Biochemist: The target is an acyltransferase from Carboxylicivirga, possibly just one domain of it. Its sequence is: MERRSYAFGELPTASKYKRAIRNLLLVPAWFCPVKKWRAMFHRWRGVKMGKNVEIGYMVILDNRRPELITIGDNAFVTAMSVVLTHDLSQKNMDGTETVGAIEIGEGAFIGMNCTIMPGVKIGKNSIIGSGAVLTRDTEDNSVYAGVPAKRIK

The starting minibinder is: SSKFSEAELQVLFPGDSEYAQRPVRAFQRYVEVTDNPNSSDAERREATRAFFDAAAAYEDYLFFGKPN

Structure prediction before any mutation:
Amino acid sequence: MERRSYAFGELPTASKYKRAIRNLLLVPAWFCPVKKWRAMFHRWRGVKMGKNVEIGYMVILDNRRPELITIGDNAFVTAMSVVLTHDLSQKNMDGTETVGAIEIGEGAFIGMNCTIMPGVKIGKNSIIGSGAVLTRDTEDNSVYAGVPAKRIK
Amino acid sequence: SSKFSEAELQVLFPGDSEYAQRPVRAFQRYVEVTDNPNSSDAERREATRAFFDAAAAYEDYLFFGKPN
Repeated sequence: MERRSYAFGELPTASKYKRAIRNLLLVPAWFCPVKKWRAMFHRWRGVKMGKNVEIGYMVILDNRRPELITIGDNAFVTAMSVVLTHDLSQKNMDGTETVGAIEIGEGAFIGMNCTIMPGVKIGKNSIIGSGAVLTRDTEDNSVYAGVPAKRIK
Repeated sequence: SSKFSEAELQVLFPGDSEYAQRPVRAFQRYVEVTDNPNSSDAERREATRAFFDAAAAYEDYLFFGKPN
């Protein structure tokens, strides 16, 4: 799903009750010391994941539309990173939200405390340095870092 | 080889403690293996796993203290 602006409320979400349950699952997903179970809790919230995906502690995999996140085989999203499929910054000004699906390619490594903005596609085996803010797609087999993130290798 | 400077490594993996340096060393090995066109698929998988495991161990250290 390409990144686009929508009138707020135009693009459906899960029901308020279902979203509340899915958000309660974030607590065990954040703190469980068993990494297989952390990934399982995020998968139960609706995040699409391949095989052998690792999710670190306190990772936010979008609270509104987790099903718009796809994570390929053998990828690792490390602790405290935030993966966003939505941006509500314009809602109070013009009544819109921005929504975009996230793809994290197989074998990708997302460093600690990164922010992945809506609509970003992360290439296979890409490495994102700690603290980066990713606003654009990455190439495969590359290393990105910084705010905004840029290719450094 | 595709070496990273100390400054670049600090940007990618900030931290000076011994535990913070373990994933850095594993990352450097990973880069050496993956940048070598003669590396086998098995060597690449092994280097990737070592890097990810080192990163996971550092997470355990940060959140719960020394890993068992």

What is the site like?

Structural biologist: It is mostly loops, bearing target residues Y57, F76, F109, M112, I127 and S130, plus strand residues such as V143 and K153. Every structure and binding effect here is a computed estimate, not a measurement.

Biochemist: Binder F13 rests on target F109, and binder F52 on target F76 and F109. Does F13W+F52M raise, lower or preserve binding?

Structural biologist: It lowers predicted binding sharply, leaving no reliable pose. Tryptophan is bulkier and methionine lacks a ring, so either could spoil the aromatic packing.

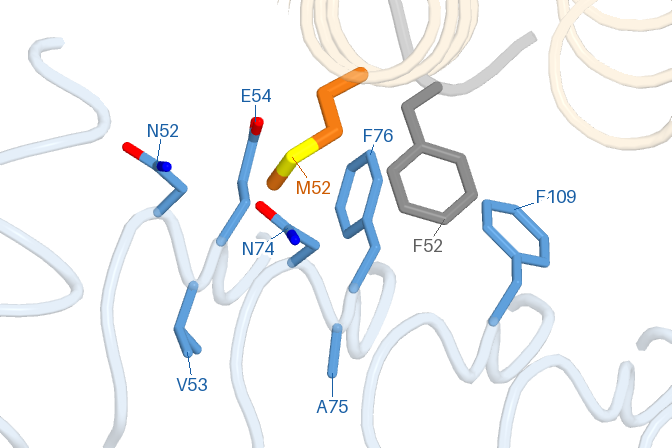
F52M near target F76 and F109, with the old side chain gray, the new one orange and target residues blue. Throughout, dashed lines are the polar contacts of just the one model drawn; a bond that most other predictions lack is treated as absent in the text.

Biochemist: The backbone of binder K3 hydrogen-bonds to target K153. Does K3N improve affinity?

Structural biologist: No, predicted affinity drops, and the placement becomes uncertain. Asparagine could make the same backbone bond, so the contacts don't explain this.

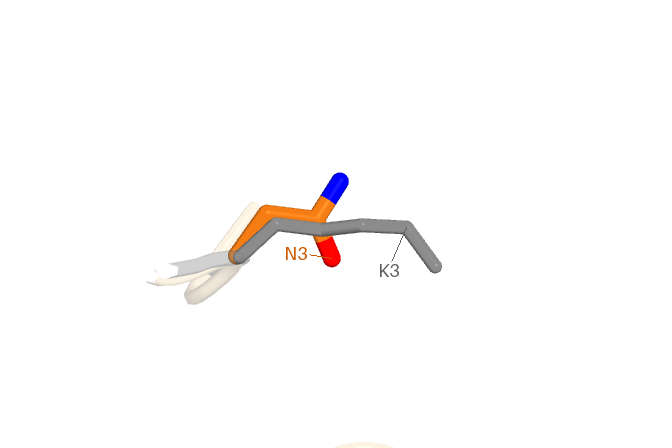
K3N, with no target residue close enough to draw.

Biochemist: Binder F4 lies against target V143 and K153, and binder F51 against target F109. Would you keep F4S+F51W or drop it?

Structural biologist: Drop it; predicted binding suffers badly, with no dependable pose. Serine gives up hydrophobic surface and tryptophan may crowd its neighbors, but I can't separate the effects.

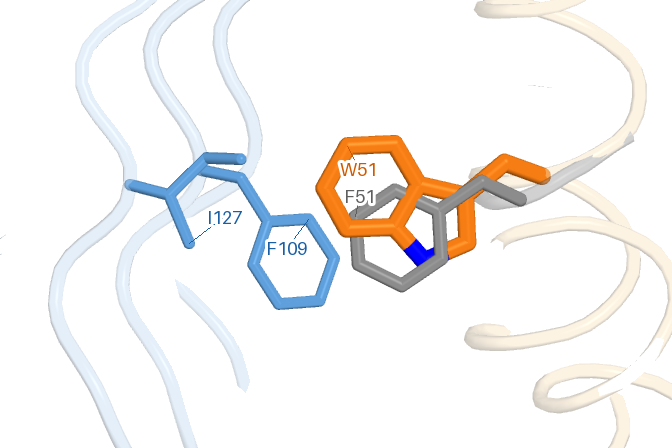
F51W near target F109 and I127.

Biochemist: Binder E59 touches target Y57, F76, T78 and A79, hydrogen-bonding to the A79 backbone. Is the interaction likely to be reinforced by E59F+F51L, which also changes the ring beside target F109?

Structural biologist: No, it is predicted to be severely undermined, and the binder finds no convincing position. Phenylalanine cannot make that hydrogen bond, while leucine may cover target F109 less well.

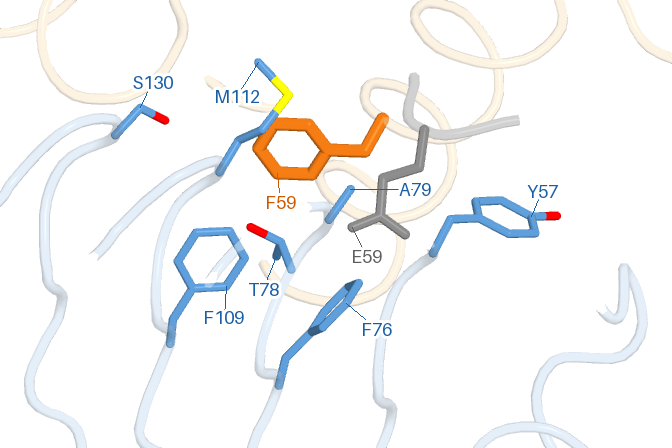
E59F among target Y57, F76, T78 and A79.

Biochemist: F4E+E59Y changes the binder's contacts with target V143 and K153 and around target A79. How does it compare with the template, our best design so far?

Structural biologist: It is predicted to bind far worse, without a trustworthy pose. Glutamate probably suits the hydrophobic target V143 poorly, and tyrosine may be too bulky for binder position 59.

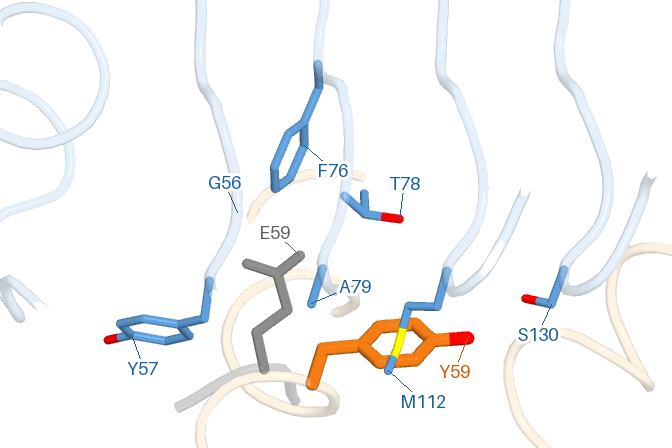
E59Y laid onto the earlier pose, near target Y57, F76 and A79.

Biochemist: E59Q+N68H alters that same partner of target A79 and a terminal residue with no stable contact. Is binding raised, lowered or preserved?

Structural biologist: Lowered, in the prediction. Binder Q59 keeps the backbone bond and adds a hydrogen bond to target E54, but loses target T78; binder H68 stays free. Binder D35 gains a salt bridge to target K153, while binder K3, F13 and D53 lose their contacts. Neutralizing position 59 may shift the fit, though that change isn't isolated.

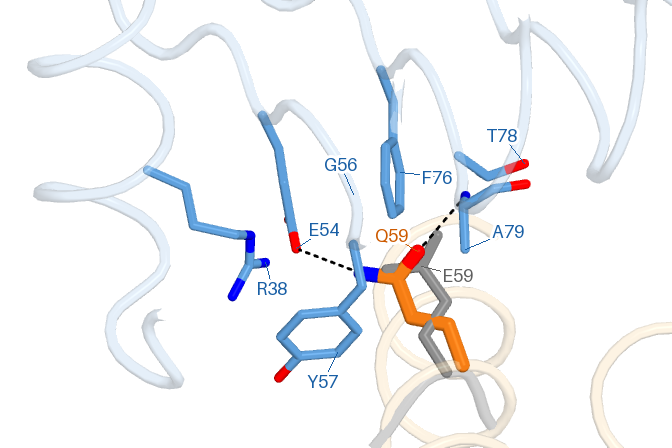
E59Q near target R38, E54, Y57 and A79.

Biochemist: Binder V11 only grazes target S130 and A145. Does V11I improve affinity?

Structural biologist: Yes, predicted affinity improves, making this the template. Isoleucine grazes the same residues, so the contacts offer no explanation; its extra carbon may fill a little space.

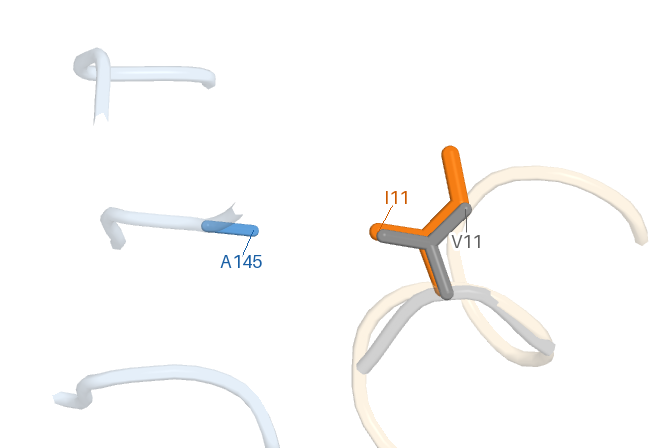
V11I beside target A145.

Biochemist: Binder F27 leans on target I127, and binder A55 on target F109. Keep F27Y+A55K or drop it?

Structural biologist: Drop it; modelled binding falls steeply and no clear pose emerges. Both mutations bring polar groups to a hydrophobic patch, and lysine probably needs more room than alanine leaves.

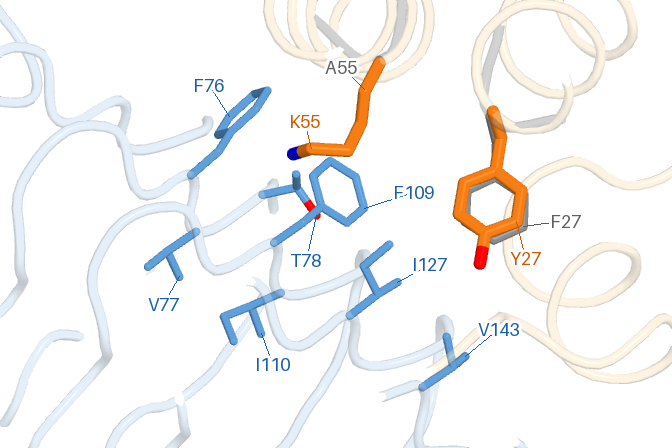
F27Y+A55K laid onto the earlier pose, near target F76, F109 and I127.

Biochemist: Binder F13 meets target F109, and binder Y58 meets target M112. Is F13A+Y58V likely to reinforce the interaction?

Structural biologist: No, it is predicted to weaken it greatly, leaving the docking unresolved. Both mutations remove rings, presumably uncovering hydrophobic target surface.

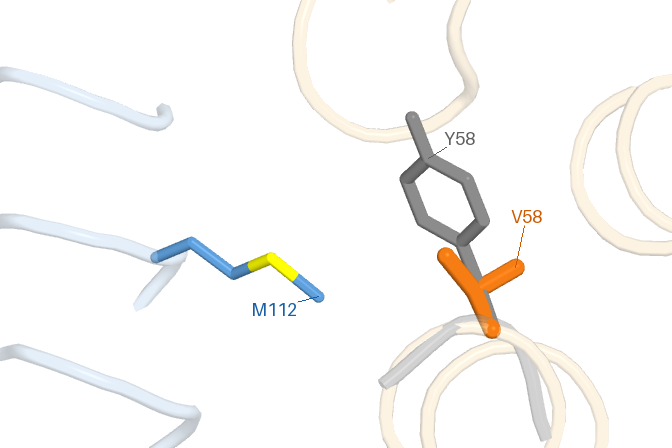
Y58V beside target M112.

Biochemist: F51H+E59R again changes the binder's contacts with target F109 and the A79 backbone. How does it compare with the template?

Structural biologist: It is expected to bind far worse, with no credible pose. Histidine is more polar than phenylalanine, and arginine is longer than glutamate and opposite in charge. Either could be responsible.

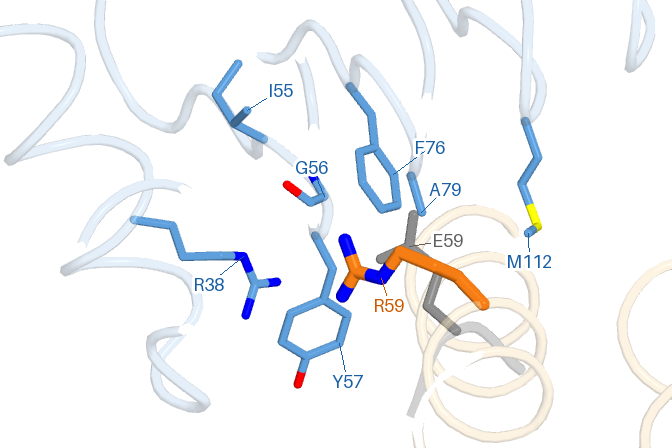
E59R laid onto the earlier pose, near target R38, Y57 and A79.

Biochemist: Does F13A alone, at the contact with target F109, raise, lower or preserve binding?

Structural biologist: It lowers predicted binding drastically, and the pose is again uncertain. This mutation could by itself explain F13A+Y58V, so that pair says little about binder Y58. Given F13W+F52M too, phenylalanine may be just the size this spot takes.

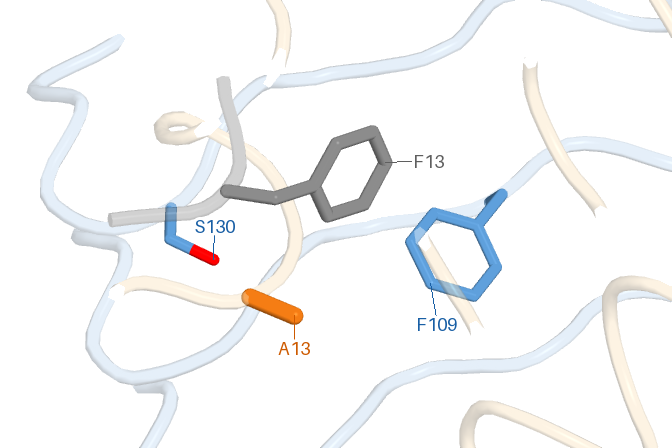
F13A near target F109 and S130.

Biochemist: Neither binder P23 nor G65 makes a lasting target contact. Does P23Q+G65Y improve affinity?

Structural biologist: Yes, computed affinity improves, and this becomes the template. Binder Q23 brushes target F109, binder Y65 has no steady partner, and binder D53 no longer sits near the like-charged target E54. Less repulsion, or a steadier second helix without proline, might help, but neither mutation can claim the credit.

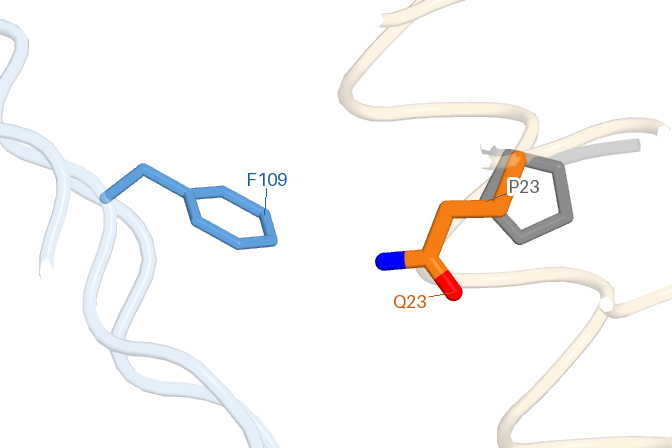
P23Q beside target F109.

Biochemist: Binder V31 has no regular contact, while binder F64 lies against target Y57. Would you keep V31A+F64G?

Structural biologist: Keep it as the new template; predicted binding improves. Neither new residue holds the target, but binder Y65 now settles against target P33 and Y57 and hydrogen-bonds to the backbone of target F31. Glycine may give the tail the room and flexibility for this, though V31A could contribute.

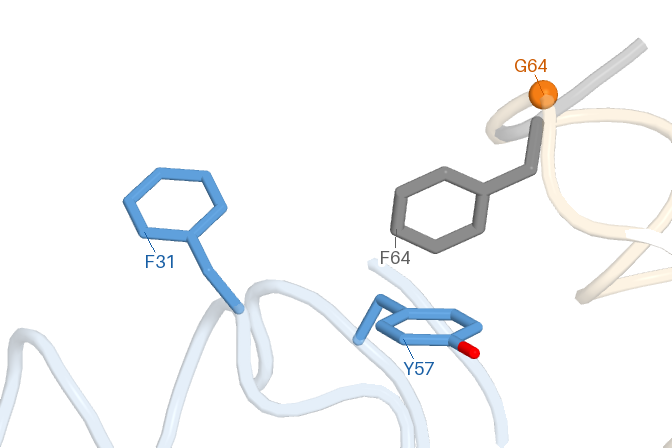
F64G near target F31 and Y57.

Biochemist: Binder E59 bonds to the target A79 backbone, and binder D60 to target Y57. Is E59Q+D60S likely to reinforce the interaction?

Structural biologist: No, it is predicted to undermine it. Both hydrogen bonds survive, and glutamine again trades target T78 for E54. Binder R49 loses its salt bridge to target E54, though also an unfavorable approach to target K35. Both E59Q variants fall behind, suggesting that the charge matters, but neither isolates it.

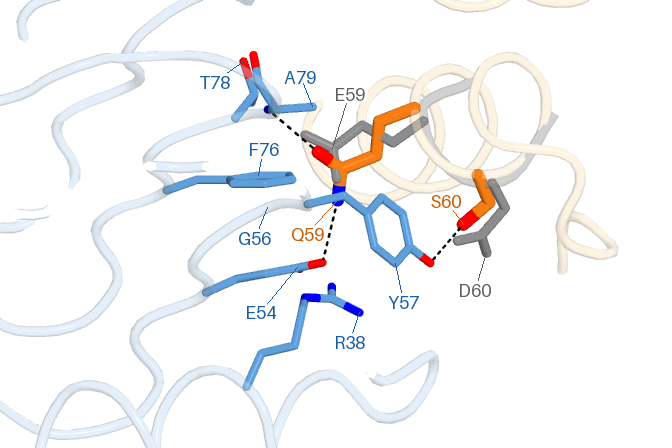
E59Q+D60S near target R38, E54, Y57 and A79.

Biochemist: Binder F27 covers target I127, and binder D53 now only skims target K35. How does F27M+D53V compare with the template?

Structural biologist: It is predicted to bind far worse and has no settled pose. Methionine may cover the isoleucine less well, while valine removes a charge and is a poor fit for the third helix. Either might be the cause.

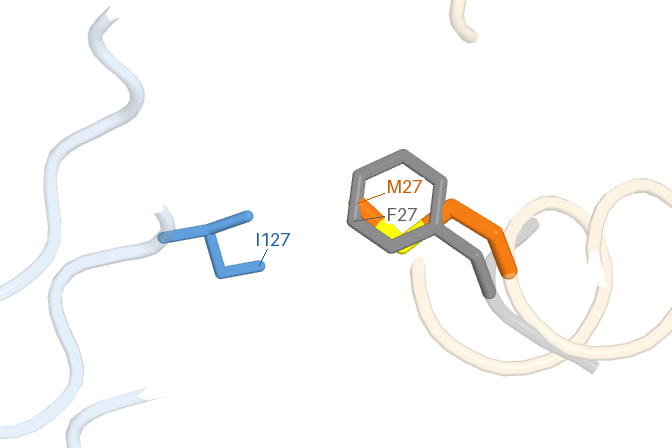
F27M beside target I127.

Biochemist: Binder F51 contacts target F109, and binder Y65 contacts target F31, P33 and Y57. Does F51L+Y65G raise, lower or preserve binding?

Structural biologist: It lowers it, by the prediction. Leucine makes only glancing contact with target F109 and I127, glycine loses the tyrosine's contacts, and binder E8 loses a salt bridge to target K153. Both rings probably contribute.

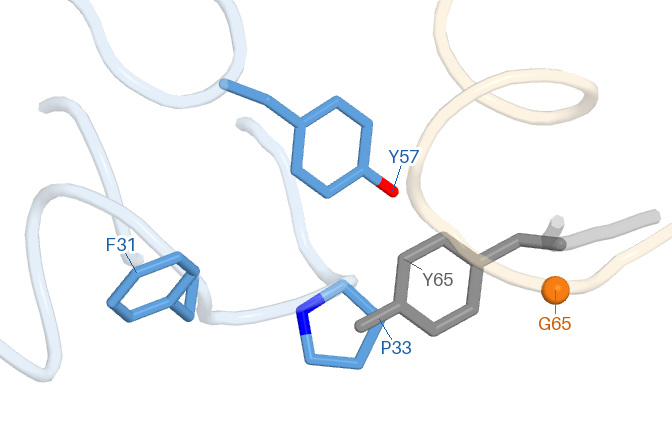
Y65G near target F31, P33 and Y57.

Biochemist: Binder S1 is just within reach of target K153, and binder F63 nestles among target Y57, M58, A79 and M80. Does S1Y+F63L improve affinity?

Structural biologist: No, predicted affinity plunges. Binder Y1 gains backbone hydrogen bonds with target N141 and S142 and lies against target N141 and V143. But binder L63 retains only target Y57, and binder D53 returns near target E54. The partly emptied pocket seems the likeliest cause.

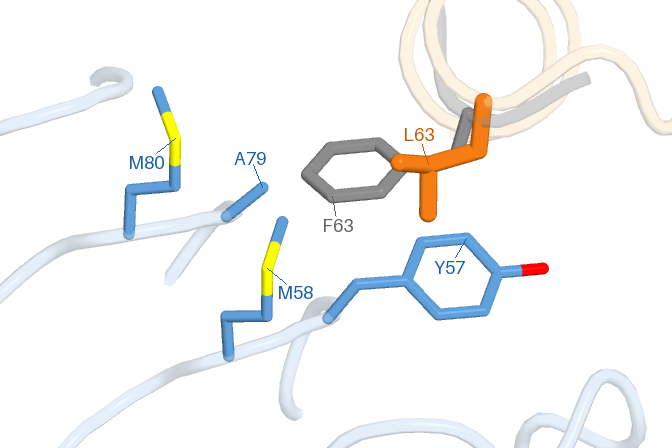
F63L among target Y57, M58, A79 and M80.

Biochemist: Binder L12 hydrogen-bonds through its backbone to target S130 and tucks against target V143 and I152. Keep L12R or drop it?

Structural biologist: Drop it; predicted binding suffers heavily. Arginine retains backbone bonding to target S130, but loses the backbone-to-backbone link and the hydrophobic packing. Binder F4 shifts onto target I152, and binder K3, F4 and E8 all release target K153. A long, charged side chain apparently doesn't suit this nonpolar spot.

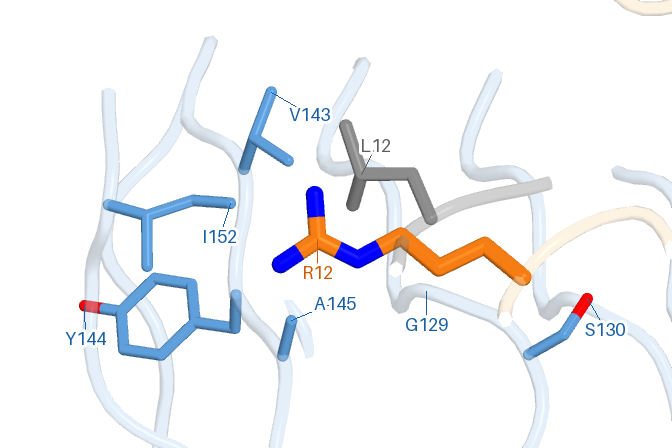
L12R near target S130, V143 and I152.

Biochemist: Which design is best overall?

Structural biologist: The one carrying V11I+P23Q+V31A+F64G+G65Y, predicted to bind far better than the start, with a confidently modelled interface. Its sequence is: SSKFSEAELQILFPGDSEYAQRQVRAFQRYAEVTDNPNSSDAERREATRAFFDAAAAYEDYLFGYKPN

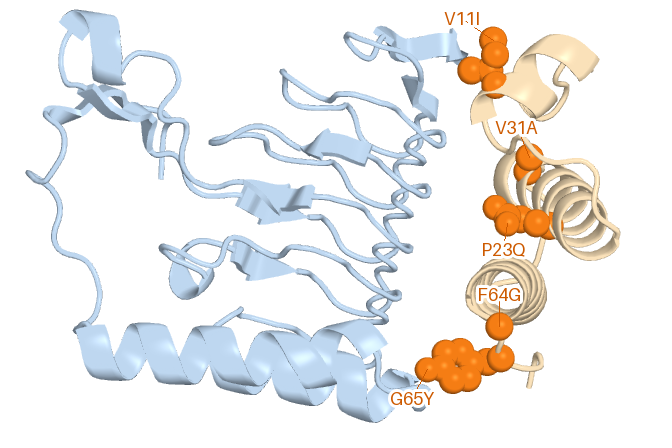
The final complex, with the target pale blue, the binder pale orange and side chains that differ from the start as orange spheres.

Biochemist: So what does this target want from a binder?

Structural biologist: The predictions favor close hydrophobic packing. Single mutations support binder F13 against target F109, L12 against target V143 and I152, isoleucine at binder position 11 and lysine at position 3.

Evidence from paired mutations is less certain. It favors phenylalanine at binder positions 4, 27, 51, 52 and 63, with F63 filling the pocket by target M58 and M80, and a small residue at binder position 55. It also favors binder E59 bonded to the target A79 backbone, and binder G64 followed by Y65, reaching target F31, P33 and Y57.

The predictions discourage resizing the central rings, putting charges on hydrophobic patches, and making binder position 59 bulky, neutral or positive.